User: Which surface of the target, a bacterial response regulator receiver protein, does this 64-residue minibinder cover?

Target: MHPGHVLVVDDDETIREVAQMALQLVGGWRVTTAPSGAEALRLAHMDPPDVILLDVMMPVVDGPSTLVRLRADPVTREVPVVFLTAKFTPGQAHEWSGSGLAGVIAKPFDPMTLADQVARLLERPA

Starting binder: MTKEETKRILKRMAKMLILVNEGGGPEKMSDLELIEKLLKYAEASPKTSDEAIQVIKDYLKELQ

Here is the predicted structure of the unmutated complex.
């Protein structure tokens, strides 16, 4: 039984490795990872995942810019996106509320509950 | 993924778990203490696979 495919996008190797192991071993997800927004765009277009966990603060192309580009591409436009953020600020949360984001997960995250958090966000209305 | 990569990632996973659930302290813990703690949390989680439990147990056995 396979719950689905997650693409994890974060420039931090530790976050990518821990998220991948947590989602695969605890959650049973198929996981691919990308170290940048540019690679995420290419991977998501070629093999659209069921959900993208997207780091907000990345060099060159950040999470919000990556999201804009995902929404501009008809292949990936409807893929749910969950932001990963080291800090939650009221202005940023308010800015994202109308963008069709499935949710936000704080970093550091609990590796034992990450898969459940993702699954629950996919089941909630935007 | 090699066995050494798996061990490194398990330690990182344990550290993150402890930081989130206990508010600090993983940087002062030995590898044995980290992996013992990880196993406790993994066994307490209802959705953790038997494969995940066994991977953690194998590493713990090596540390003892």
């Amino acid at each position: 039984m396979h719950p689905g495919h997650v693409l994890v996008v974060d420039d931090d190797e530790t976050i990518r490795e821990v998220a991948q192991m947590a989602l695969q071993l605890v959650g049973g997800w198929r996981v691919t990872t990308a170290p940048s927004g540019a690679e995420a765009l290419r991977l998501a277009h070629m093999d659209p995942p069921d959900v993208i966990l997207l780091d907000v603060m990345m060099p060159v192309v950040d999470g919000p810019s990556t999201l804009v580009r995902l929404r501009a591409d008809p292949v990936t436009r409807e893929v749910p996106v969950v932001f990963l953020t080291a800090k939650f600020t009221p202005g940023q949360a308010h800015e994202w509320s109308g963008s069709g984001l499935a949710g936000v997960i704080a970093k550091p995250f609990d590796p034992m509950t990450l898969a459940d958090q993702v699954a629950r966000l996919l089941e909630r209305p935007a | 993924m090699t066995k050494e990569e798996t061990k490194r990632i398990l330690k990182r996973m344990a550290k993150m778990l402890i930081l989130v659930n206990e508010g600090g302290g993983p940087e002062k813990m030995s590898d044995l203490e980290l992996i013992e703690k990880l196993l406790k949390y993994a066994e307490a989680s209802p959705k953790t696979s038997d494969e995940a439990i066994q991977v953690i147990k194998d590493y713990l056995k090596e540390l003892q």

Model: It covers a largely hydrophobic patch formed by the target's helix from Thr14 to Val26 and its loop from Pro108 to Met112, bordered by acidic Glu17, Asp110 and Asp116. All structures and binding outcomes here are computed, not measured.

User: Binder Met16 touches target Val18, Pro108, Phe109 and Pro111; binder Val20 meets target Pro108 through Asp110; and binder Asn21 hydrogen-bonds to that aspartate. Would M16Q, V20I and N21A together be expected to raise or lower binding?

Model: Lower it sharply, most likely. The mutant has no reliable pose. Lost hydrophobic contact and hydrogen bonding could both contribute.

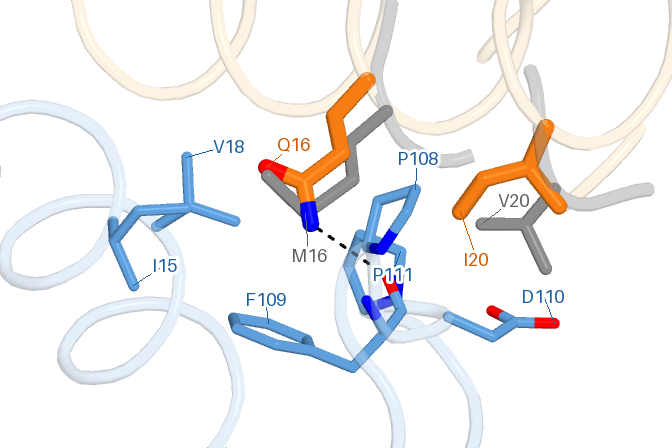
M16Q and V20I near target Val18 and Pro108 through Pro111, with old side chains gray, new ones orange and target residues blue. Each close-up shows one of several predicted models, with close polar atoms joined by dashes; only those that persist from model to model count as bonds in the text.

User: Binder Arg8 and Arg12 form salt bridges with target Glu17, and Arg12 also hydrogen-bonds to target Thr14, while binder Ala42 grazes target Met112. Would you keep a mutant with R8I, R12D and A42V?

Model: Drop it; predicted binding suffers badly. Binder Val42 meets target Met112, but Ile8 has no lasting contact, and Asp12 rests on target Thr14 near Glu17. Replacing attraction with repulsion plausibly hurts, though no mutation is isolated.

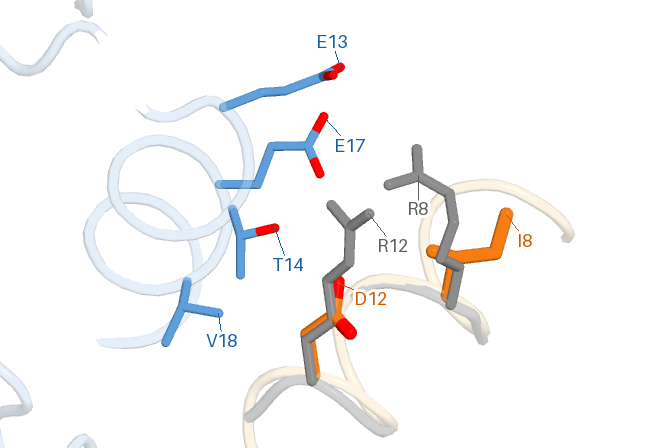
R12D and R8I near target Thr14 and Glu17.

User: Binder Thr48 brushes target Val26 and Met112. What's the likely effect of T48A?

Model: Likely no real change, so the start remains the running best. Alanine still skims target Val26, suggesting this loop side chain contributes little.

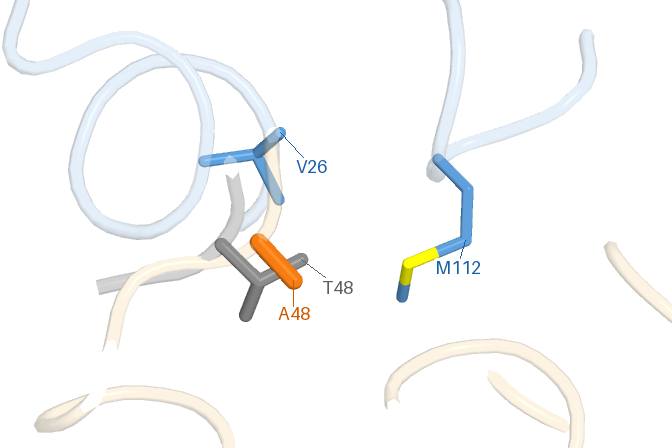
T48A near target Val26 and Met112.

User: Binder Leu38, in helix 2, just reaches target Met112. Would L38P be expected to raise or lower binding?

Model: Lower it greatly, most likely. No dependable pose emerges. Proline lacks a backbone amide hydrogen and probably disrupts the helix.

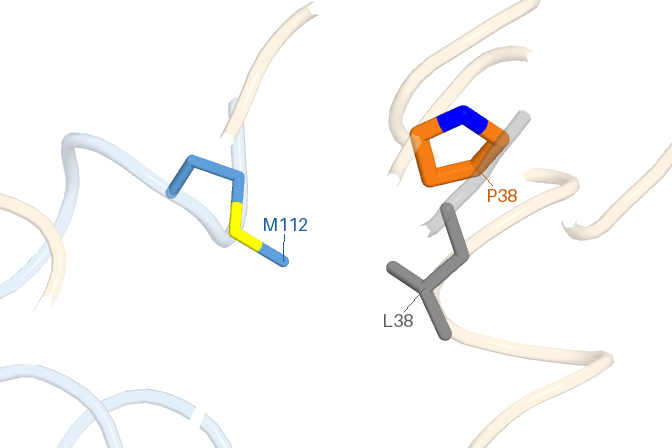
L38P near target Met112.

User: Binder Asn21 hydrogen-bonds to target Asp110. Would you keep N21E or drop it?

Model: Drop it; modelled binding weakens. Although binder Thr48 gains contact with target Met112, the glutamate sits near Asp110, probably turning a hydrogen bond into charge repulsion.

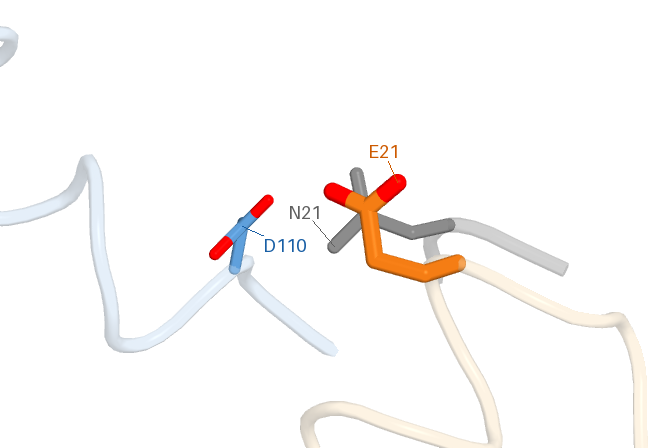
N21E near target Asp110.

User: Binder Arg12 engages target Thr14 and Glu17, binder Lys47 forms a salt bridge with target Asp116, and binder Thr48 makes only glancing contact. What should R12Y, K47M and T48Q do?

Model: Predicted binding hardly shifts, so they aren't carried forward. Tyrosine touches target Thr14, methionine touches target Val26 and Asp116, and glutamine has no steady partner. New packing, including binder Ser49 against Val26, may offset the lost salt bridges.

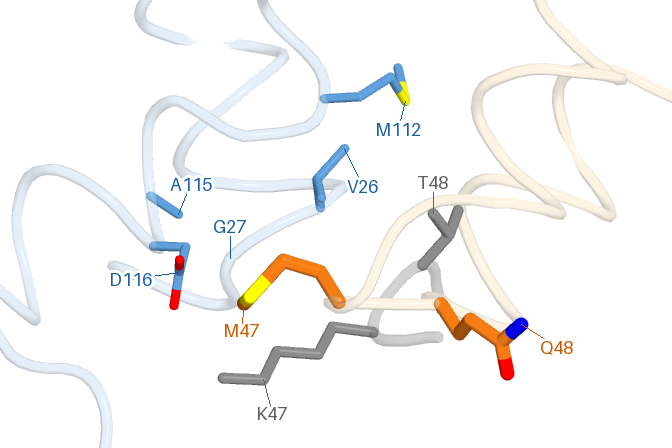
K47M and T48Q near target Val26, Met112 and Asp116.

User: Binder Arg8 and Lys47 pair with target Glu17 and Asp116, and binder Tyr41 grazes target Met112. Would R8M, Y41L and K47S raise or lower predicted binding?

Model: Lower it markedly, most likely. The mutant's placement is uncertain. Removing salt bridges at both edges may matter, but so may replacing the tyrosine.

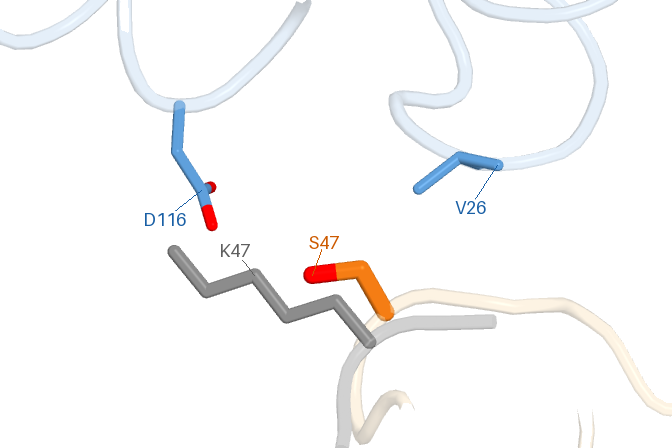
K47S near target Val26 and Asp116.

User: Binder Leu10, Val20 and Ala52 rest on the target's Met21, loop and Leu25, respectively. Would you keep L10Y, V20I and A52Y?

Model: Drop them; expected binding falls steeply. No convincing pose forms. Each side chain grows, so crowding is plausible, though its source is unclear.

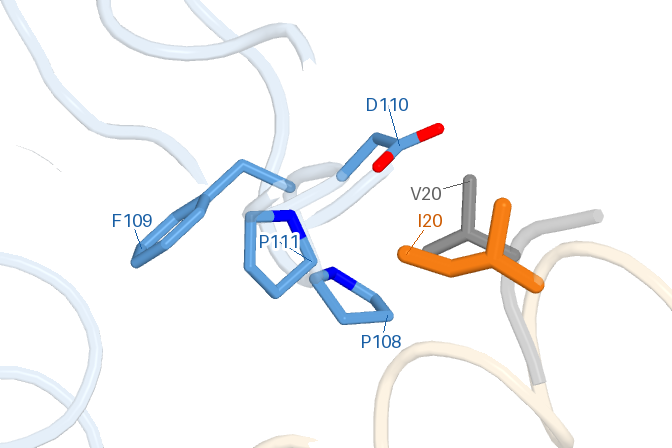
V20I near target Pro108 through Pro111.

User: Binder Lys47 pairs with target Asp116. What's the likely effect of K47L alone?

Model: A large predicted loss in binding, with no trustworthy pose. The missing salt bridge is probably not the whole explanation, since the mutant containing K47M holds up. Leucine's branching may fit less well than a flexible, straight chain.

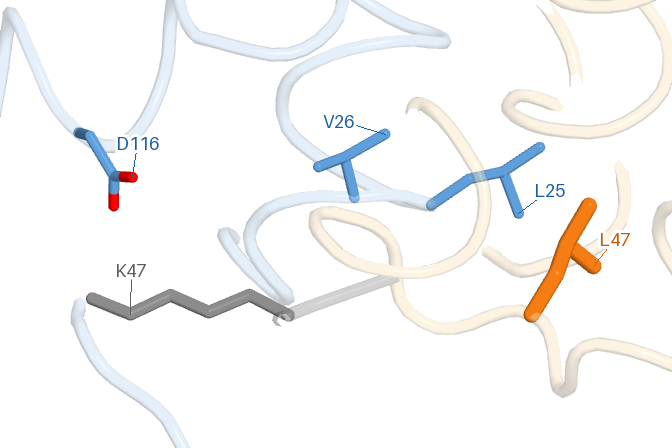
K47L laid onto the running best's pose, near target Leu25, Val26 and Asp116.

User: Binder Leu10, Val20 and Lys47 contact the target's Met21, loop and Asp116. Would L10M, V20P and K47H be expected to raise or lower binding?

Model: Lower it substantially, most likely. The binder can't be placed reliably. Proline may distort helix 1, but its effect can't be separated from the others.

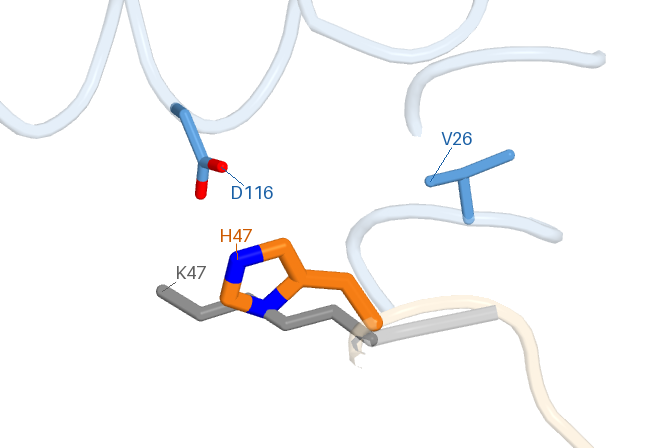
K47H laid onto the running best's pose, near target Val26 and Asp116.

User: Binder Met16 nestles between the target's Val18 and loop. Would you keep M16W?

Model: Drop it; predicted binding is far weaker. The pose is unresolved, but a rigid indole is probably too bulky for this space.

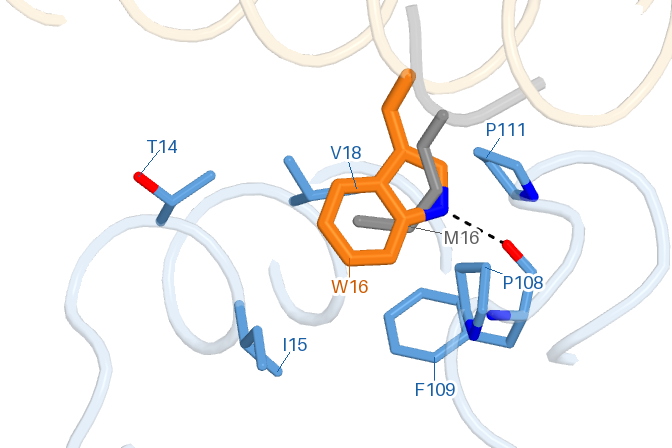
M16W near target Val18, Pro108, Phe109 and Pro111.

User: Binder Arg12 engages target Thr14 and Glu17, while binder Ser45 and Thr48 both skim target Met112. What's the likely effect of R12H, S45W and T48A?

Model: A predicted gain in binding, making this mutant the running best. Histidine retains only packing against target Thr14, and alanine brushes target Val26. Tryptophan lies against target Met112, Thr113 and Asp116 and hydrogen-bonds to the Met112 backbone, while binder Ala42 also settles against Met112. That broader coverage may explain the gain, though the mutations arrive together.

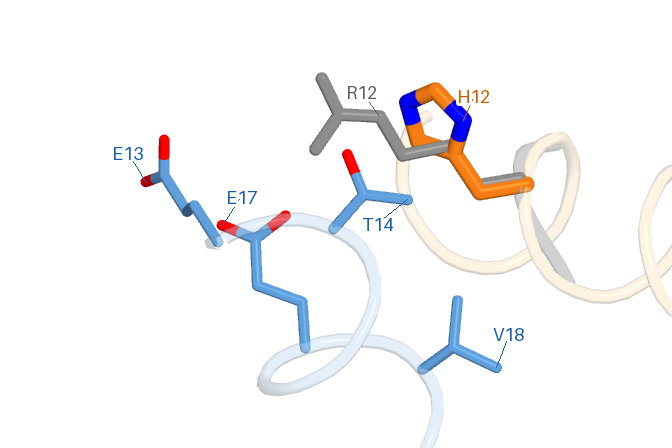
R12H near target Thr14 and Glu17.

User: Binder Met13 touches target Val18, Met21, Ala22 and Pro111, while binder Trp45 and Ser49 hydrogen-bond to the target backbone at Met112 and Leu25. Relative to the running best, would M13Q, W45T and S49L raise or lower modelled binding?

Model: Lower it severely, most likely. There is no credible pose. Central hydrophobic packing and both side-chain hydrogen bonds are probably compromised at once.

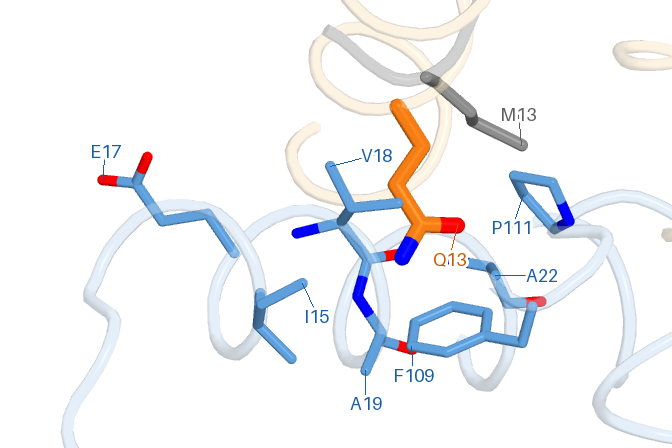
M13Q laid onto the running best's pose, near target Val18, Ala22 and Pro111.

User: Binder Ala42 sits against target Met112. Would you keep A42I?

Model: Drop it; computed binding suffers greatly. Isoleucine still touches Met112, but binder Trp45 loses its hydrogen bond, and binder Thr6 and Glu51 lose contact with target Met21 and Leu25. The added bulk may push the binder out of position.

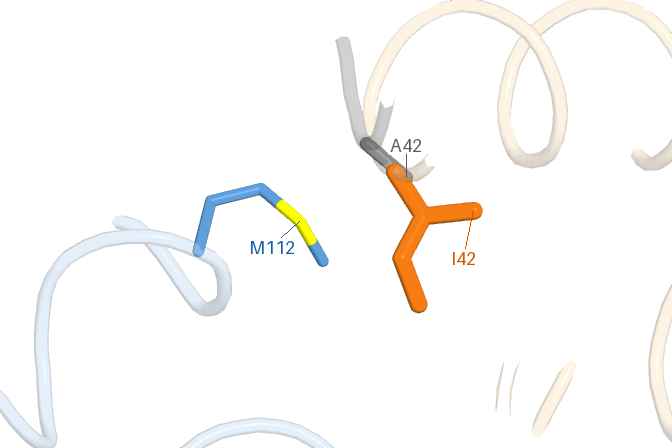
A42I near target Met112.

User: Binder Ala52, in helix 3, touches target Leu25 and Val26. What's the likely effect of A52L?

Model: An expected gain in binding, so it joins the running best. Leucine spans target Leu25 and Met112, and binder Ser49 adds a backbone-to-backbone hydrogen bond with Leu25. Filling that hydrophobic gap seems to outweigh contacts lost by binder Thr6 and Val55.

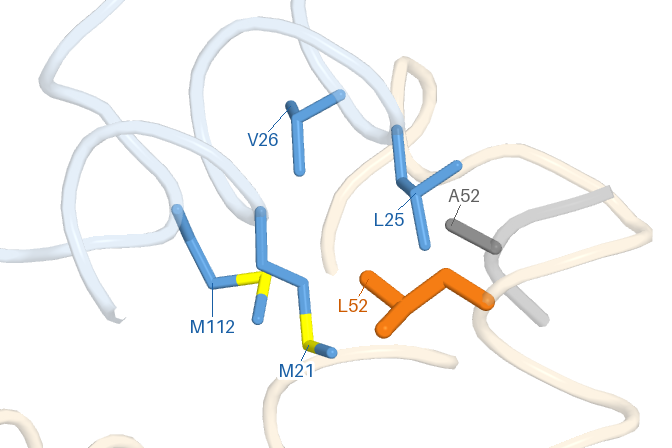
A52L near target Leu25, Val26 and Met112.

User: Binder His12 rests on target Thr14. Would H12R be expected to raise or lower binding?

Model: Neither; predicted binding is about the same, so histidine stays. Arginine hydrogen-bonds to target Thr14 and forms salt bridges with target Glu13 and Glu17, but competition from water may leave little net benefit.

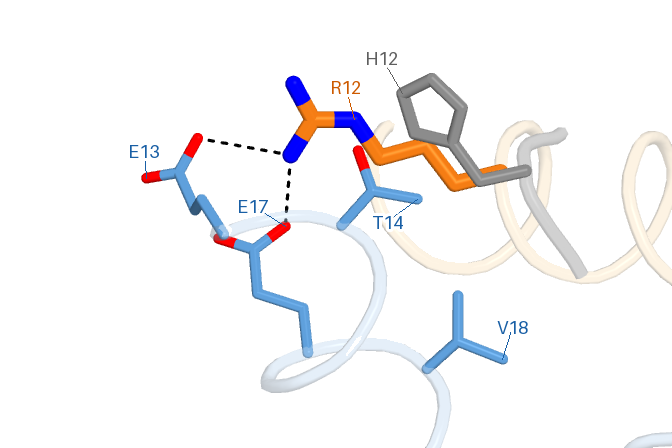
H12R near target Glu13, Thr14 and Glu17.

User: Binder Met16 now contacts target Ile15, Val18, Pro108, Phe109 and Pro111. Would you keep M16H?

Model: Drop it; predicted binding declines. Histidine loses target Ile15 while keeping the other contacts. A polar ring probably suits this hydrophobic pocket less well than flexible methionine.

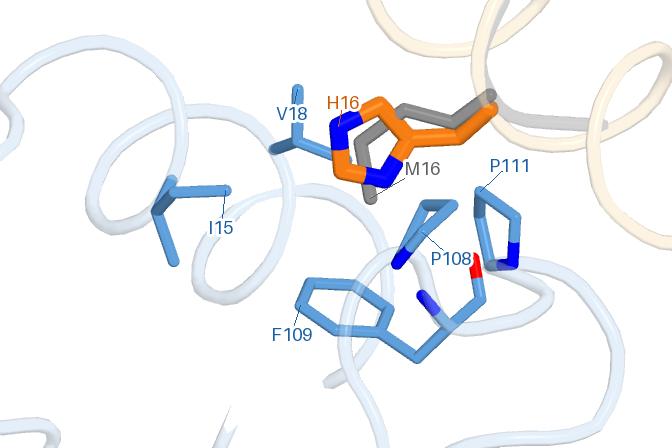
M16H near target Ile15, Val18, Pro108, Phe109 and Pro111.

User: Which design comes out best overall?

Model: The one carrying R12H, S45W, T48A and A52L. Its interface is confidently modelled, and its predicted binding is far better than the start's.

Final binder: MTKEETKRILKHMAKMLILVNEGGGPEKMSDLELIEKLLKYAEAWPKASDELIQVIKDYLKELQ

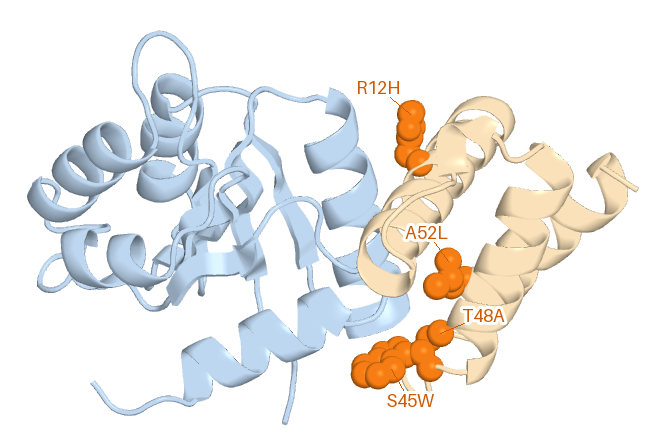
The final complex, with the target pale blue, the binder pale orange and side chains that differ from the start as orange spheres.

User: What does this target want from a binder?

Model: The predictions favor a hydrophobic face on binder helix 1, with Ile9, Leu10, Met13, Met16, Leu17, Leu19 and Val20 covering the target's helix and loop. Of these, only position 16 is varied alone, and it prefers methionine to histidine or tryptophan.

Around target Met112, they favor leucine at binder position 52, a small alanine at 42 and probably tryptophan at 45. The case for tryptophan is indirect, resting on the neutral results of T48A and H12R.

At the rim, they favor binder Asn21 facing target Asp110 and binder Lys47 facing target Asp116, though methionine passes at 47 in one combination. Binder Arg8 and Ser49 make polar contacts that look worth keeping, but neither is changed alone. Positions 12 and 48 allow more variety.

The changes to avoid are acidic side chains facing the target's acids, proline within helices, leucine at 47, and extra bulk at 16 or 42.